User: Which surface of the target does this nanobody cover? The target is a DUF4440 domain-containing protein from the Terrabacteria group.

Target sequence: MSKHTELQIIEIEERLRQAMLKSDLAELDALIAPELIFTGYLGQLVSKEQDLDMHRSGAIAIQSIMPSERQIQLNDGFSIVSVRMYMSSSYQGTQMEGNFRFTRVWAVSSVGLLQIVAGHVGMVAS

Starting nanobody: EVQLVESGGGLVQPGGSLRLSCAASGFTFRVDVMGWFRQAPGQEREFVALIDWRDGKTDYEDSAKGRFTISRDNAKNTVYLQMNSLKPEDTGVYFCAALIRKPGSKRAQEYWGQGTQVTVSS

Backbone model:
């Protein structure tokens, strides 16, 4: 298994941030693994298809993502990112603003691309 | 406590040049990556250039290629950005960023500087 560099992870994390801001379906499709396991901030499971559907339908529209406190751990075959994101977004017509912490696992997926294979987002108090 | 301090910003006419620098200081640490991001008014912060501290490999955003050069001085924990052929669209606050770890740690943490203003106008 090739080991990705921290620079590559920084770059793909920025690609993801831009794709989320633009609801760029093609880029999100390229960055998210078909086997994604993602847990939302309410404990709900979100599949790749559900995530793309929220962007496609306009159920989620993100105006701002300001990352901070990013930590990156490189491992053999996968990398783990923890990042705090102050986000301003509209979710199903309700404007939301707040701090969230994302944990993402990047790995070469079943389709042979570096993609998000697992993730979890939690709310950050204060 | 790691601190990043930028310098070298200013006002310049189109076609001009600026050299930015950013020094990392603090307790014992290892720099993994350093680089530059910029933010124009009303815009999201965007990637400009990064340099891997270990092997010196660089990466640039498309509009910077051929005009900007990132370099490092490992002894001073300092990163530089030489910006040539500056255009009005290069205007913004330029932030130094670094991915830094304590020796032996598997985790690197991201740090940001306060930013330095670059204004390109005629």
């Amino acid at each position: 298994m090739s080991k990705h560099t921290e620079l590559q992870i920084i770059e793909i994390e920025e690609r993801l941030r831009q794709a989320m801001l633009k609801s760029d379906l093609a880029e999100l499709d390229a960055l998210i693994a078909p086997e994604l396991i993602f847990t939302g901030y309410l404990g709900q499971l979100v599949s790749k298809e559900q995530d793309l559907d929220m962007h496609r339908s306009g159920a989620i529209a993100i105006q701002s993502i300001m990352p901070s406190e990013r930590q990156i751990q490189l491992n053999d075959g996968f990398s783990i990112v923890s990042v705090r994101m102050y986000m301003s977004s509209s979710y199903q017509g309700t404007q939301m603003e707040g701090n969230f912490r994302f944990t993402r696992v990047w790995a070469v997926s079943s389709v042979g691309l570096l993609q998000i294979v697992a993730g979890h987002v939690g709310m950050v108090a204060s | 406590e790691v601190q990043l301090v930028e310098s070298g910003g200013g006002l310049v006419q189109p076609g001009g040049s600026l050299r930015l620098s950013c020094a990392a200081s603090g307790f014992t640490f290892r720099v993994d990556v350093m680089g530059w991001f910029r933010q124009a008014p009303g815009q999201e912060r965007e990637f400009v250039a990064l340099i891997d501290w270990r092997d010196g490999k660089t990466d640039y955003e498309d509009s910077a290629k051929g005009r900007f050069t990132i370099s490092r001085d490992n002894a001073k924990n300092t990163v530089y950005l030489q910006m040539n052929s500056l255009k009005p669209e290069d205007t913004g606050v330029y932030f130094c960023a670094a991915l830094i770890r304590k020796p032996g740690s598997k985790r690197a943490q991201e740090y940001w500087g306060q930013g330095t203003q670059v204004t390109v106008s005629s």

Model: It covers a helix bearing the target's E6, L7, I10, E11 and R17, along with neighboring strand and loop residues, including R70 through Q73. Numbering is sequential along each chain and follows no antibody scheme. All structures and outcomes here are computed rather than measured, so real binding may differ.

User: If we swap in D59->Y, does the binder hold onto the target any differently?

Model: Yes, its predicted hold is weaker, so the starting design remains our reference, the best design so far. In CDR2, D59 rests against the target's E11 despite their shared negative charge. Tyrosine would remove that repulsion, but the variant has no reliable modelled pose, so contacts cannot explain the loss.

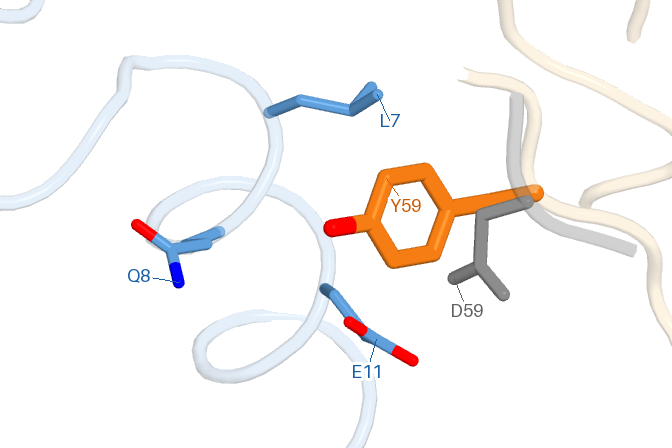
D59->Y is shown near target L7, Q8 and E11, with the old side chain gray, the new one orange and target residues blue. Throughout, dashed lines are the polar contacts of just the one model drawn; some don't hold up in repeat predictions, and the text doesn't count them.

User: Can I order L99->W without worrying about losing binding?

Model: Yes, binding is expected to improve, and this variant becomes the reference. Leucine at this CDR3 position touches the target's E6, I10 and I72. Tryptophan lies against I10 alone, while the binder's K106 gains a hydrogen bond to target N75. The large ring may seat the loop better against this hydrophobic part of the helix.

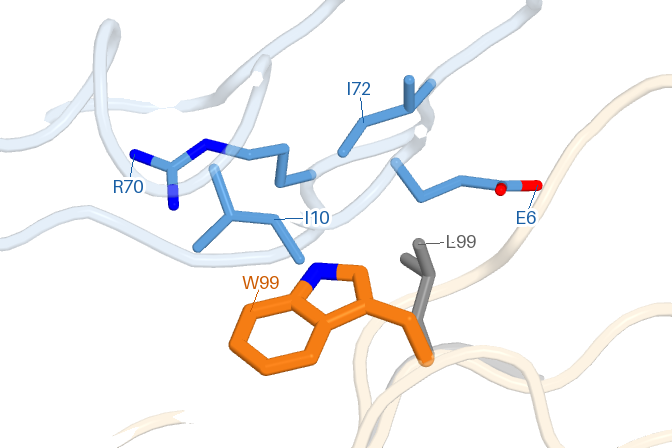
L99->W is shown with target E6, I10, R70 and I72.

User: Could D52->I cost the binder some of its grip?

Model: Yes, the predicted grip loosens greatly, so D52 stays. This CDR2 aspartate only grazes the target's T5 and L7, yet with isoleucine the binder cannot be placed with confidence. Such light contacts don't explain so large a loss; perhaps aspartate helps shape its own loop.

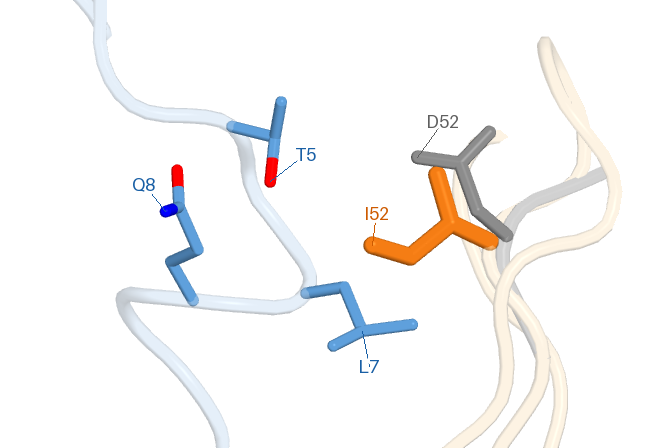
D52->I is laid onto the reference pose near target T5, L7 and Q8.

User: I only have budget for variants that improve binding. Does D52->S/E110->R qualify?

Model: It doesn't; predicted binding falls sharply, and neither mutation is kept. In the reference, D52 skims the target, while E110 in CDR3 lies against target R70, forming a salt bridge and a backbone hydrogen bond. The variant has no dependable pose. Arginine could repel R70, but the two mutations' effects can't be separated.

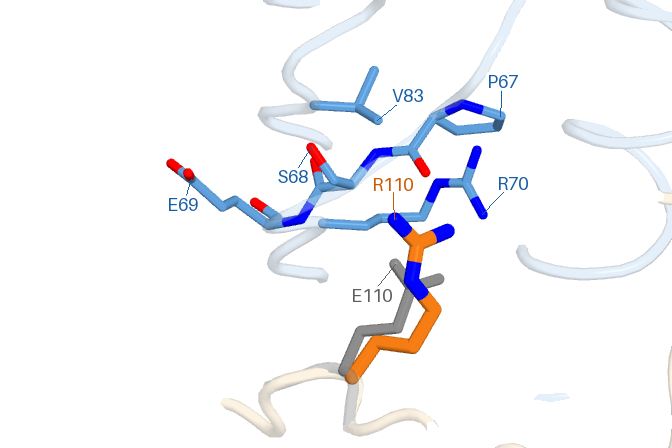
E110->R is laid onto the reference pose near target P67, S68, E69, R70 and V83.

User: Does the Q109->L variant bind the target more tightly than the reference?

Model: Yes, it is predicted to bind more tightly, and L109 joins W99 in the reference. Both glutamine and leucine at this CDR3 position rest on the target's Q71. With the partner unchanged, a plausible reason is that leucine covers the nonpolar part of Q71 without having to shed water from a polar group of its own.

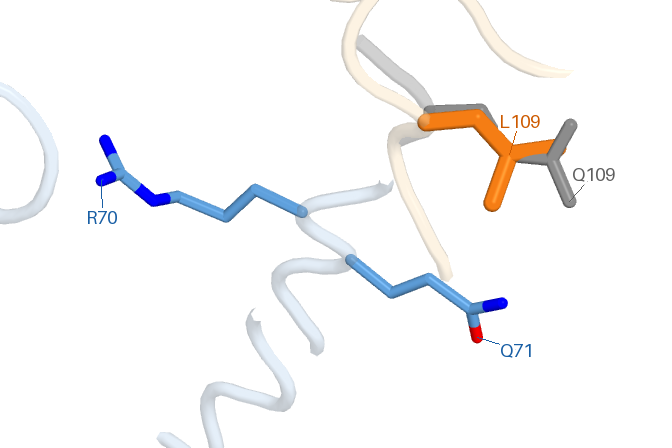
Q109->L is shown beside target R70 and Q71.

User: If we swap in R107->I, does the hold change?

Model: Not really; the predicted hold is about the same, and the reference keeps R107. This CDR3 arginine hydrogen-bonds to the target's Q71 and leans on Q71 and Q73. Isoleucine keeps the packing without the hydrogen bond, which suggests that bond is dispensable.

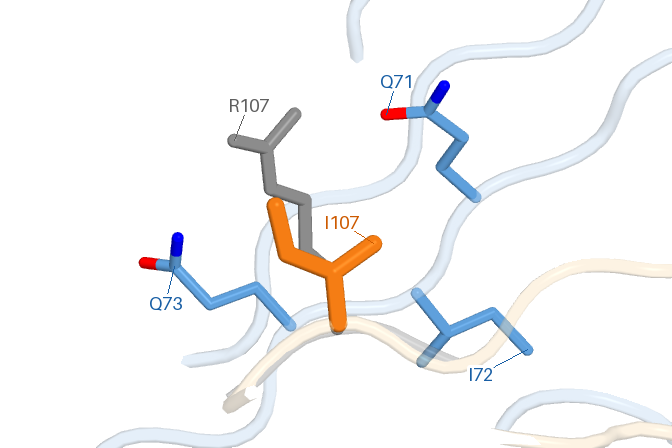
R107->I is shown with target Q71, I72 and Q73.

User: Can I order the reversion W99->L without risking binding?

Model: No, binding is expected to drop a long way, so W99 stays. Leucine reaches the target's E6 and I72 as well as I10, but V33 in the binder's CDR1 loses its packing against target E6 and L7. Tryptophan may therefore matter for how the surrounding interface settles.

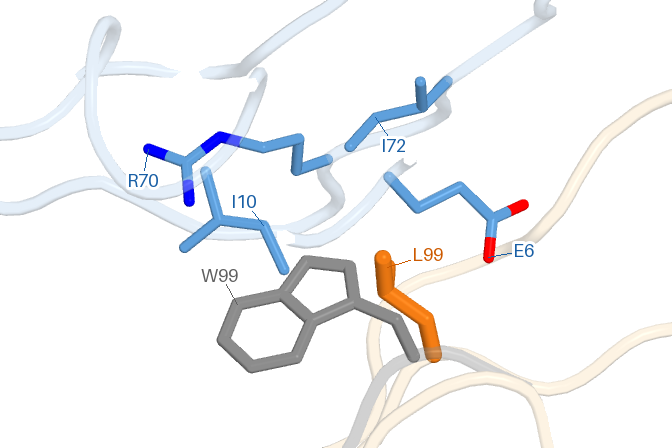
W99->L is shown among target E6, I10, R70 and I72.

User: Could A108->S loosen the binder's grip?

Model: No, the modelled grip stays as before, and A108 is retained. This CDR3 residue pairs its backbone with that of the target's I72. Serine preserves the pairing and adds a hydrogen bond to target E6, without evident benefit, perhaps because that bond merely replaces one to water.

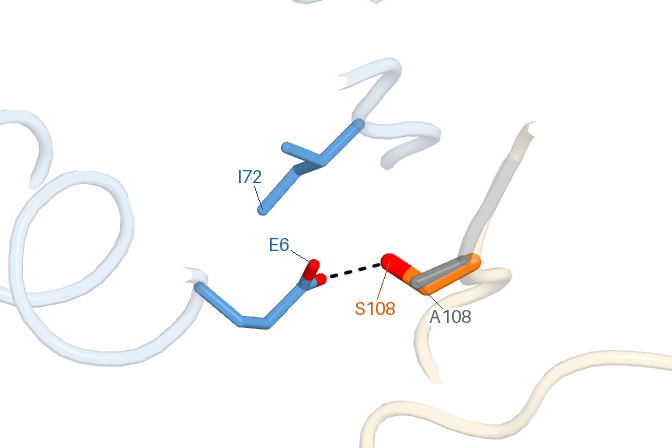
A108->S is shown with target E6 and I72.

User: Does A108->E earn a place in a budget reserved for better binding?

Model: It doesn't; computed binding goes down steeply, and alanine stays. The backbone bond to target I72 survives, but glutamate presses against I72 and the negatively charged E6. The binder's D32 loses its packing on E6, and V33 on E6 and L7, although its L50 gains contact with target E11. Since serine is tolerated, added charge and bulk are the likely trouble.

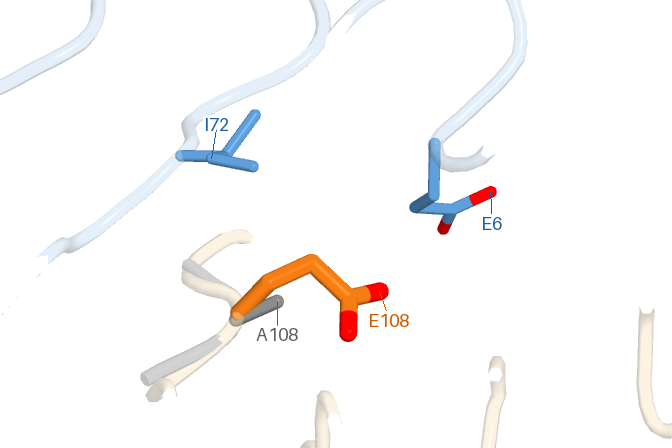
A108->E is shown with target E6 and I72.

User: Does D32->S/R101->H bind more tightly than the reference?

Model: Yes, tighter binding is predicted, and both mutations enter the reference. In CDR1, D32 holds a negative charge against the target's E6, whereas serine offers it a hydrogen bond. In CDR3, R101 only brushes E6 in the outgoing reference, whereas histidine hydrogen-bonds to it. Relieved repulsion and better polar pairing could both help, but neither mutation can be credited alone.

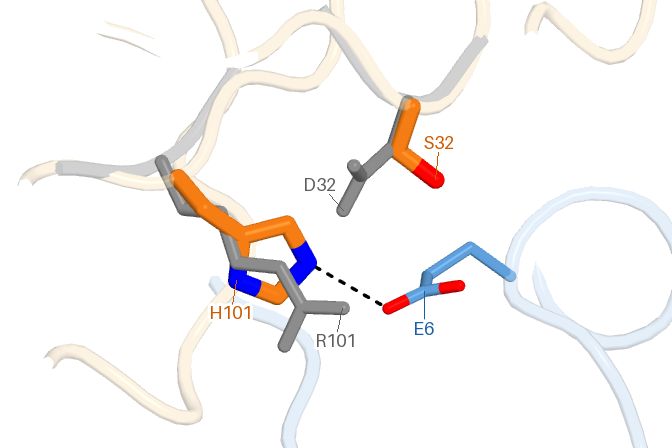
D32->S/R101->H is shown around target E6.

User: If we now swap in R107->V, does the binder hold on any differently?

Model: Not really; predicted binding is level, so R107 remains. Valine trades arginine's hydrogen bond to the target's Q71 for packing against Q71 and Q73, apparently an even exchange.

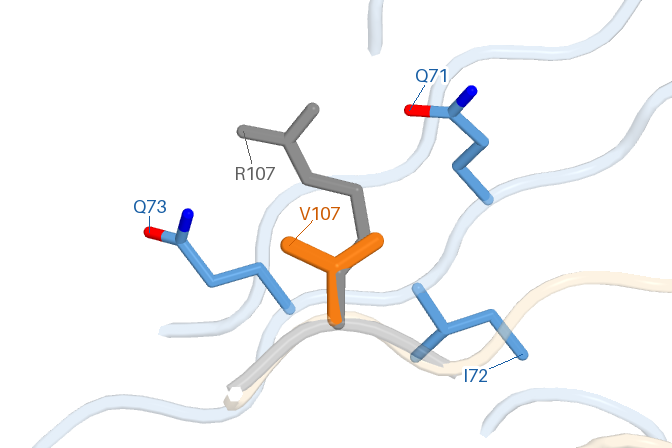
R107->V is shown beside target Q71, I72 and Q73.

User: Can I order E110->W and count on keeping binding?

Model: No, a large drop is predicted, and E110 stays. Glutamate engages the target's R70 through backbone, packing and charge, while the tryptophan variant yields no trustworthy pose. A bulky neutral ring cannot form the salt bridge, which may account for the loss.

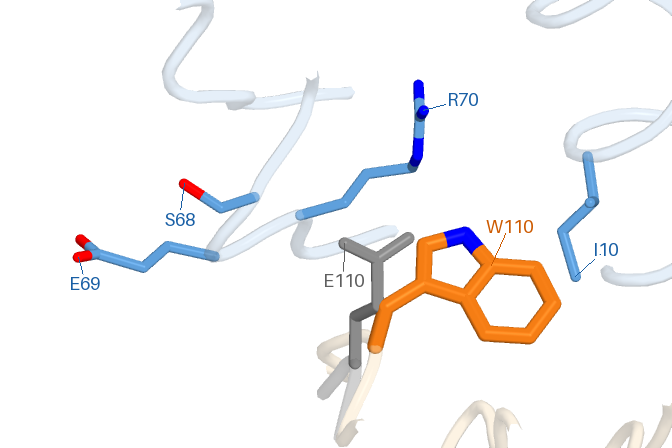
E110->W is laid onto the reference pose near target I10, S68, E69 and R70.

User: Could S32->H cost the binder some grip?

Model: Yes, the modelled grip loosens, and the reference keeps S32. Both residues hydrogen-bond to the target's E6, and histidine also packs against it. The contacts alone don't explain the decline, though the ring may be too large for this spot.

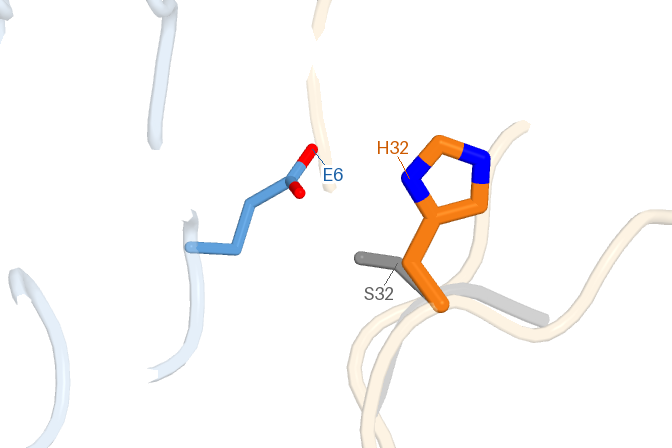
S32->H is shown next to target E6.

User: On the current reference, does W99->L qualify as an improvement worth paying for?

Model: It doesn't; predicted binding again falls heavily, so W99 is kept. Leucine touches target E6 as well as I10, but the binder's framework gives up contacts: R45 loses its hydrogen bond to the backbone of target P67, and F47 its packing against target E14. Once more, the effect seems to reach beyond the mutated site.

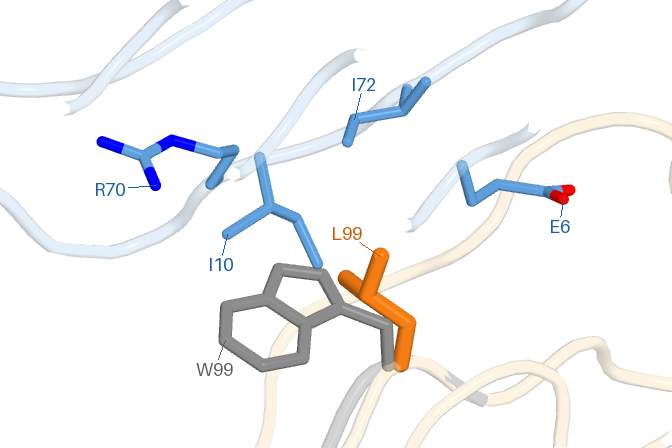
W99->L is shown with target E6, I10, R70 and I72.

User: Is the R107->K variant a tighter binder than the reference?

Model: No, computed binding is essentially unchanged, and R107 stays. Lysine preserves both the positive charge and the hydrogen bond to the target's Q71. Together with isoleucine and valine, it suggests a tolerant position.

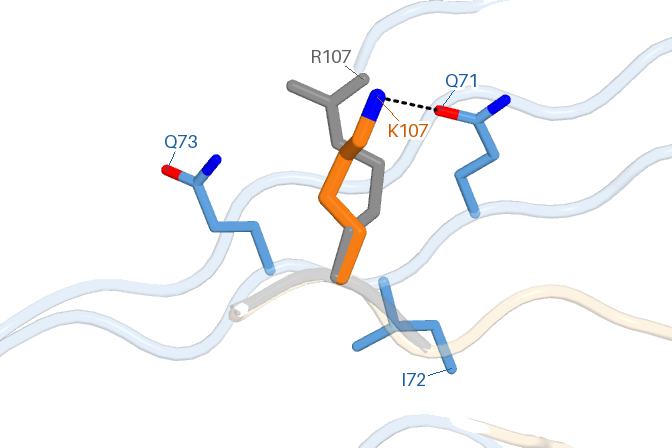
R107->K is shown near target Q71, I72 and Q73.

User: If we swap in W99->Y/E110->T, is the hold any different?

Model: Yes, the predicted hold is far weaker, and neither mutation is carried forward. Tyrosine keeps contact with the target's I10 and adds I72. Threonine keeps the backbone pairing with target R70 and adds a hydrogen bond to that backbone, but loses glutamate's salt bridge and packing. The binder's R45 also loses its bond to target P67. Either mutation, or both, could be responsible.

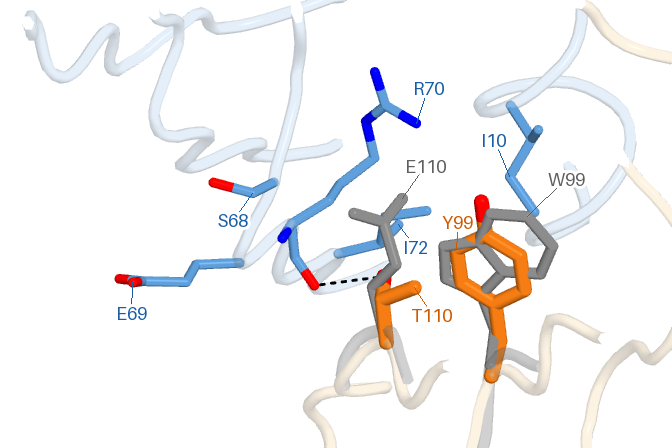
W99->Y/E110->T is shown with target I10, S68, E69, R70 and I72.

User: Can I order W99->D without worrying about binding?

Model: No, binding is expected to fall greatly, and the reference stands. Aspartate forms a salt bridge with the target's R70 but abandons I10. The binder's framework E44 loses its packing against target L21 and S64 and its hydrogen bond to the I65 backbone, while binder D52 gains contact with target L7. A new charge pair apparently cannot replace the large hydrophobic ring.

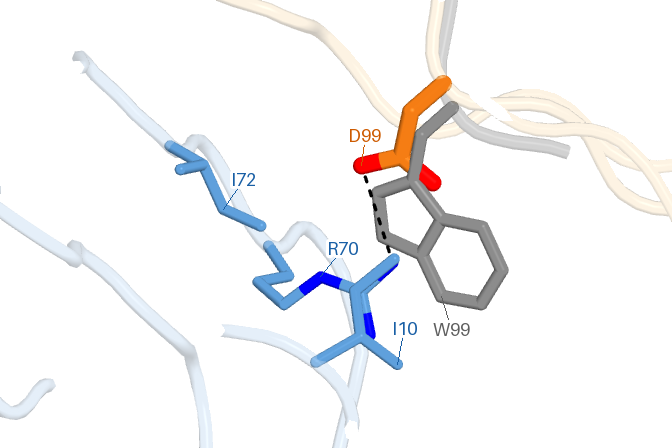
W99->D is shown with target I10, R70 and I72.

User: Which design comes out best overall?

Model: The one carrying D32->S/L99->W/R101->H/Q109->L. It is predicted to bind far better than the start, and its interface is modelled with confidence.

Final nanobody: EVQLVESGGGLVQPGGSLRLSCAASGFTFRVSVMGWFRQAPGQEREFVALIDWRDGKTDYEDSAKGRFTISRDNAKNTVYLQMNSLKPEDTGVYFCAAWIHKPGSKRALEYWGQGTQVTVSS

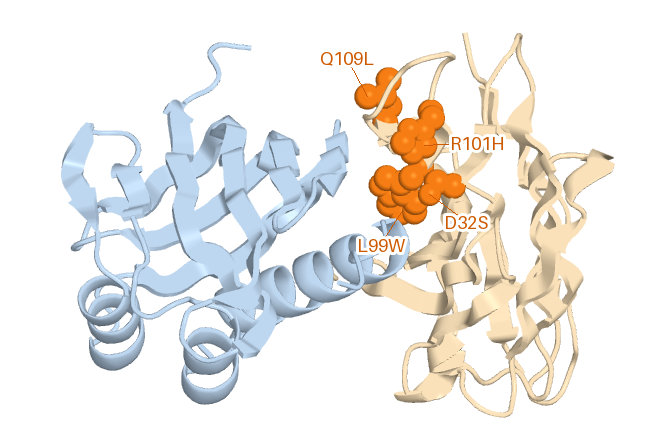
The whole final complex is shown with the target pale blue, the binder pale orange and the side chains that differ from the start as orange spheres.

User: What does this target want from a binder?

Model: Against the helix, the predictions favor tryptophan at binder position 99, covering target I10; leucine and aspartate both do worse. Around target E6, they favor the hydrogen-bonding pair S32 and H101, with serine preferred to histidine at 32.

Along target R70 to I72, they favor backbone pairing through binder positions 108 and 110, with a small alanine or serine at 108, leucine at 109 against Q71, and glutamate at 110 to meet R70's charge. Position 107 accepts basic or branched hydrophobic residues about equally. The binder's V33, E44, R45, F47 and L50 also support the modelled interface, though no variant tests them.

The predictions argue against putting glutamate at 108 beside target E6, giving up the binder's W99 or E110, or assuming that its D52 and D59 are free to change because their contacts look faint or unfavorable. An added contact is not enough on this surface: several variants gain one locally, lose others elsewhere and are predicted to bind much more weakly.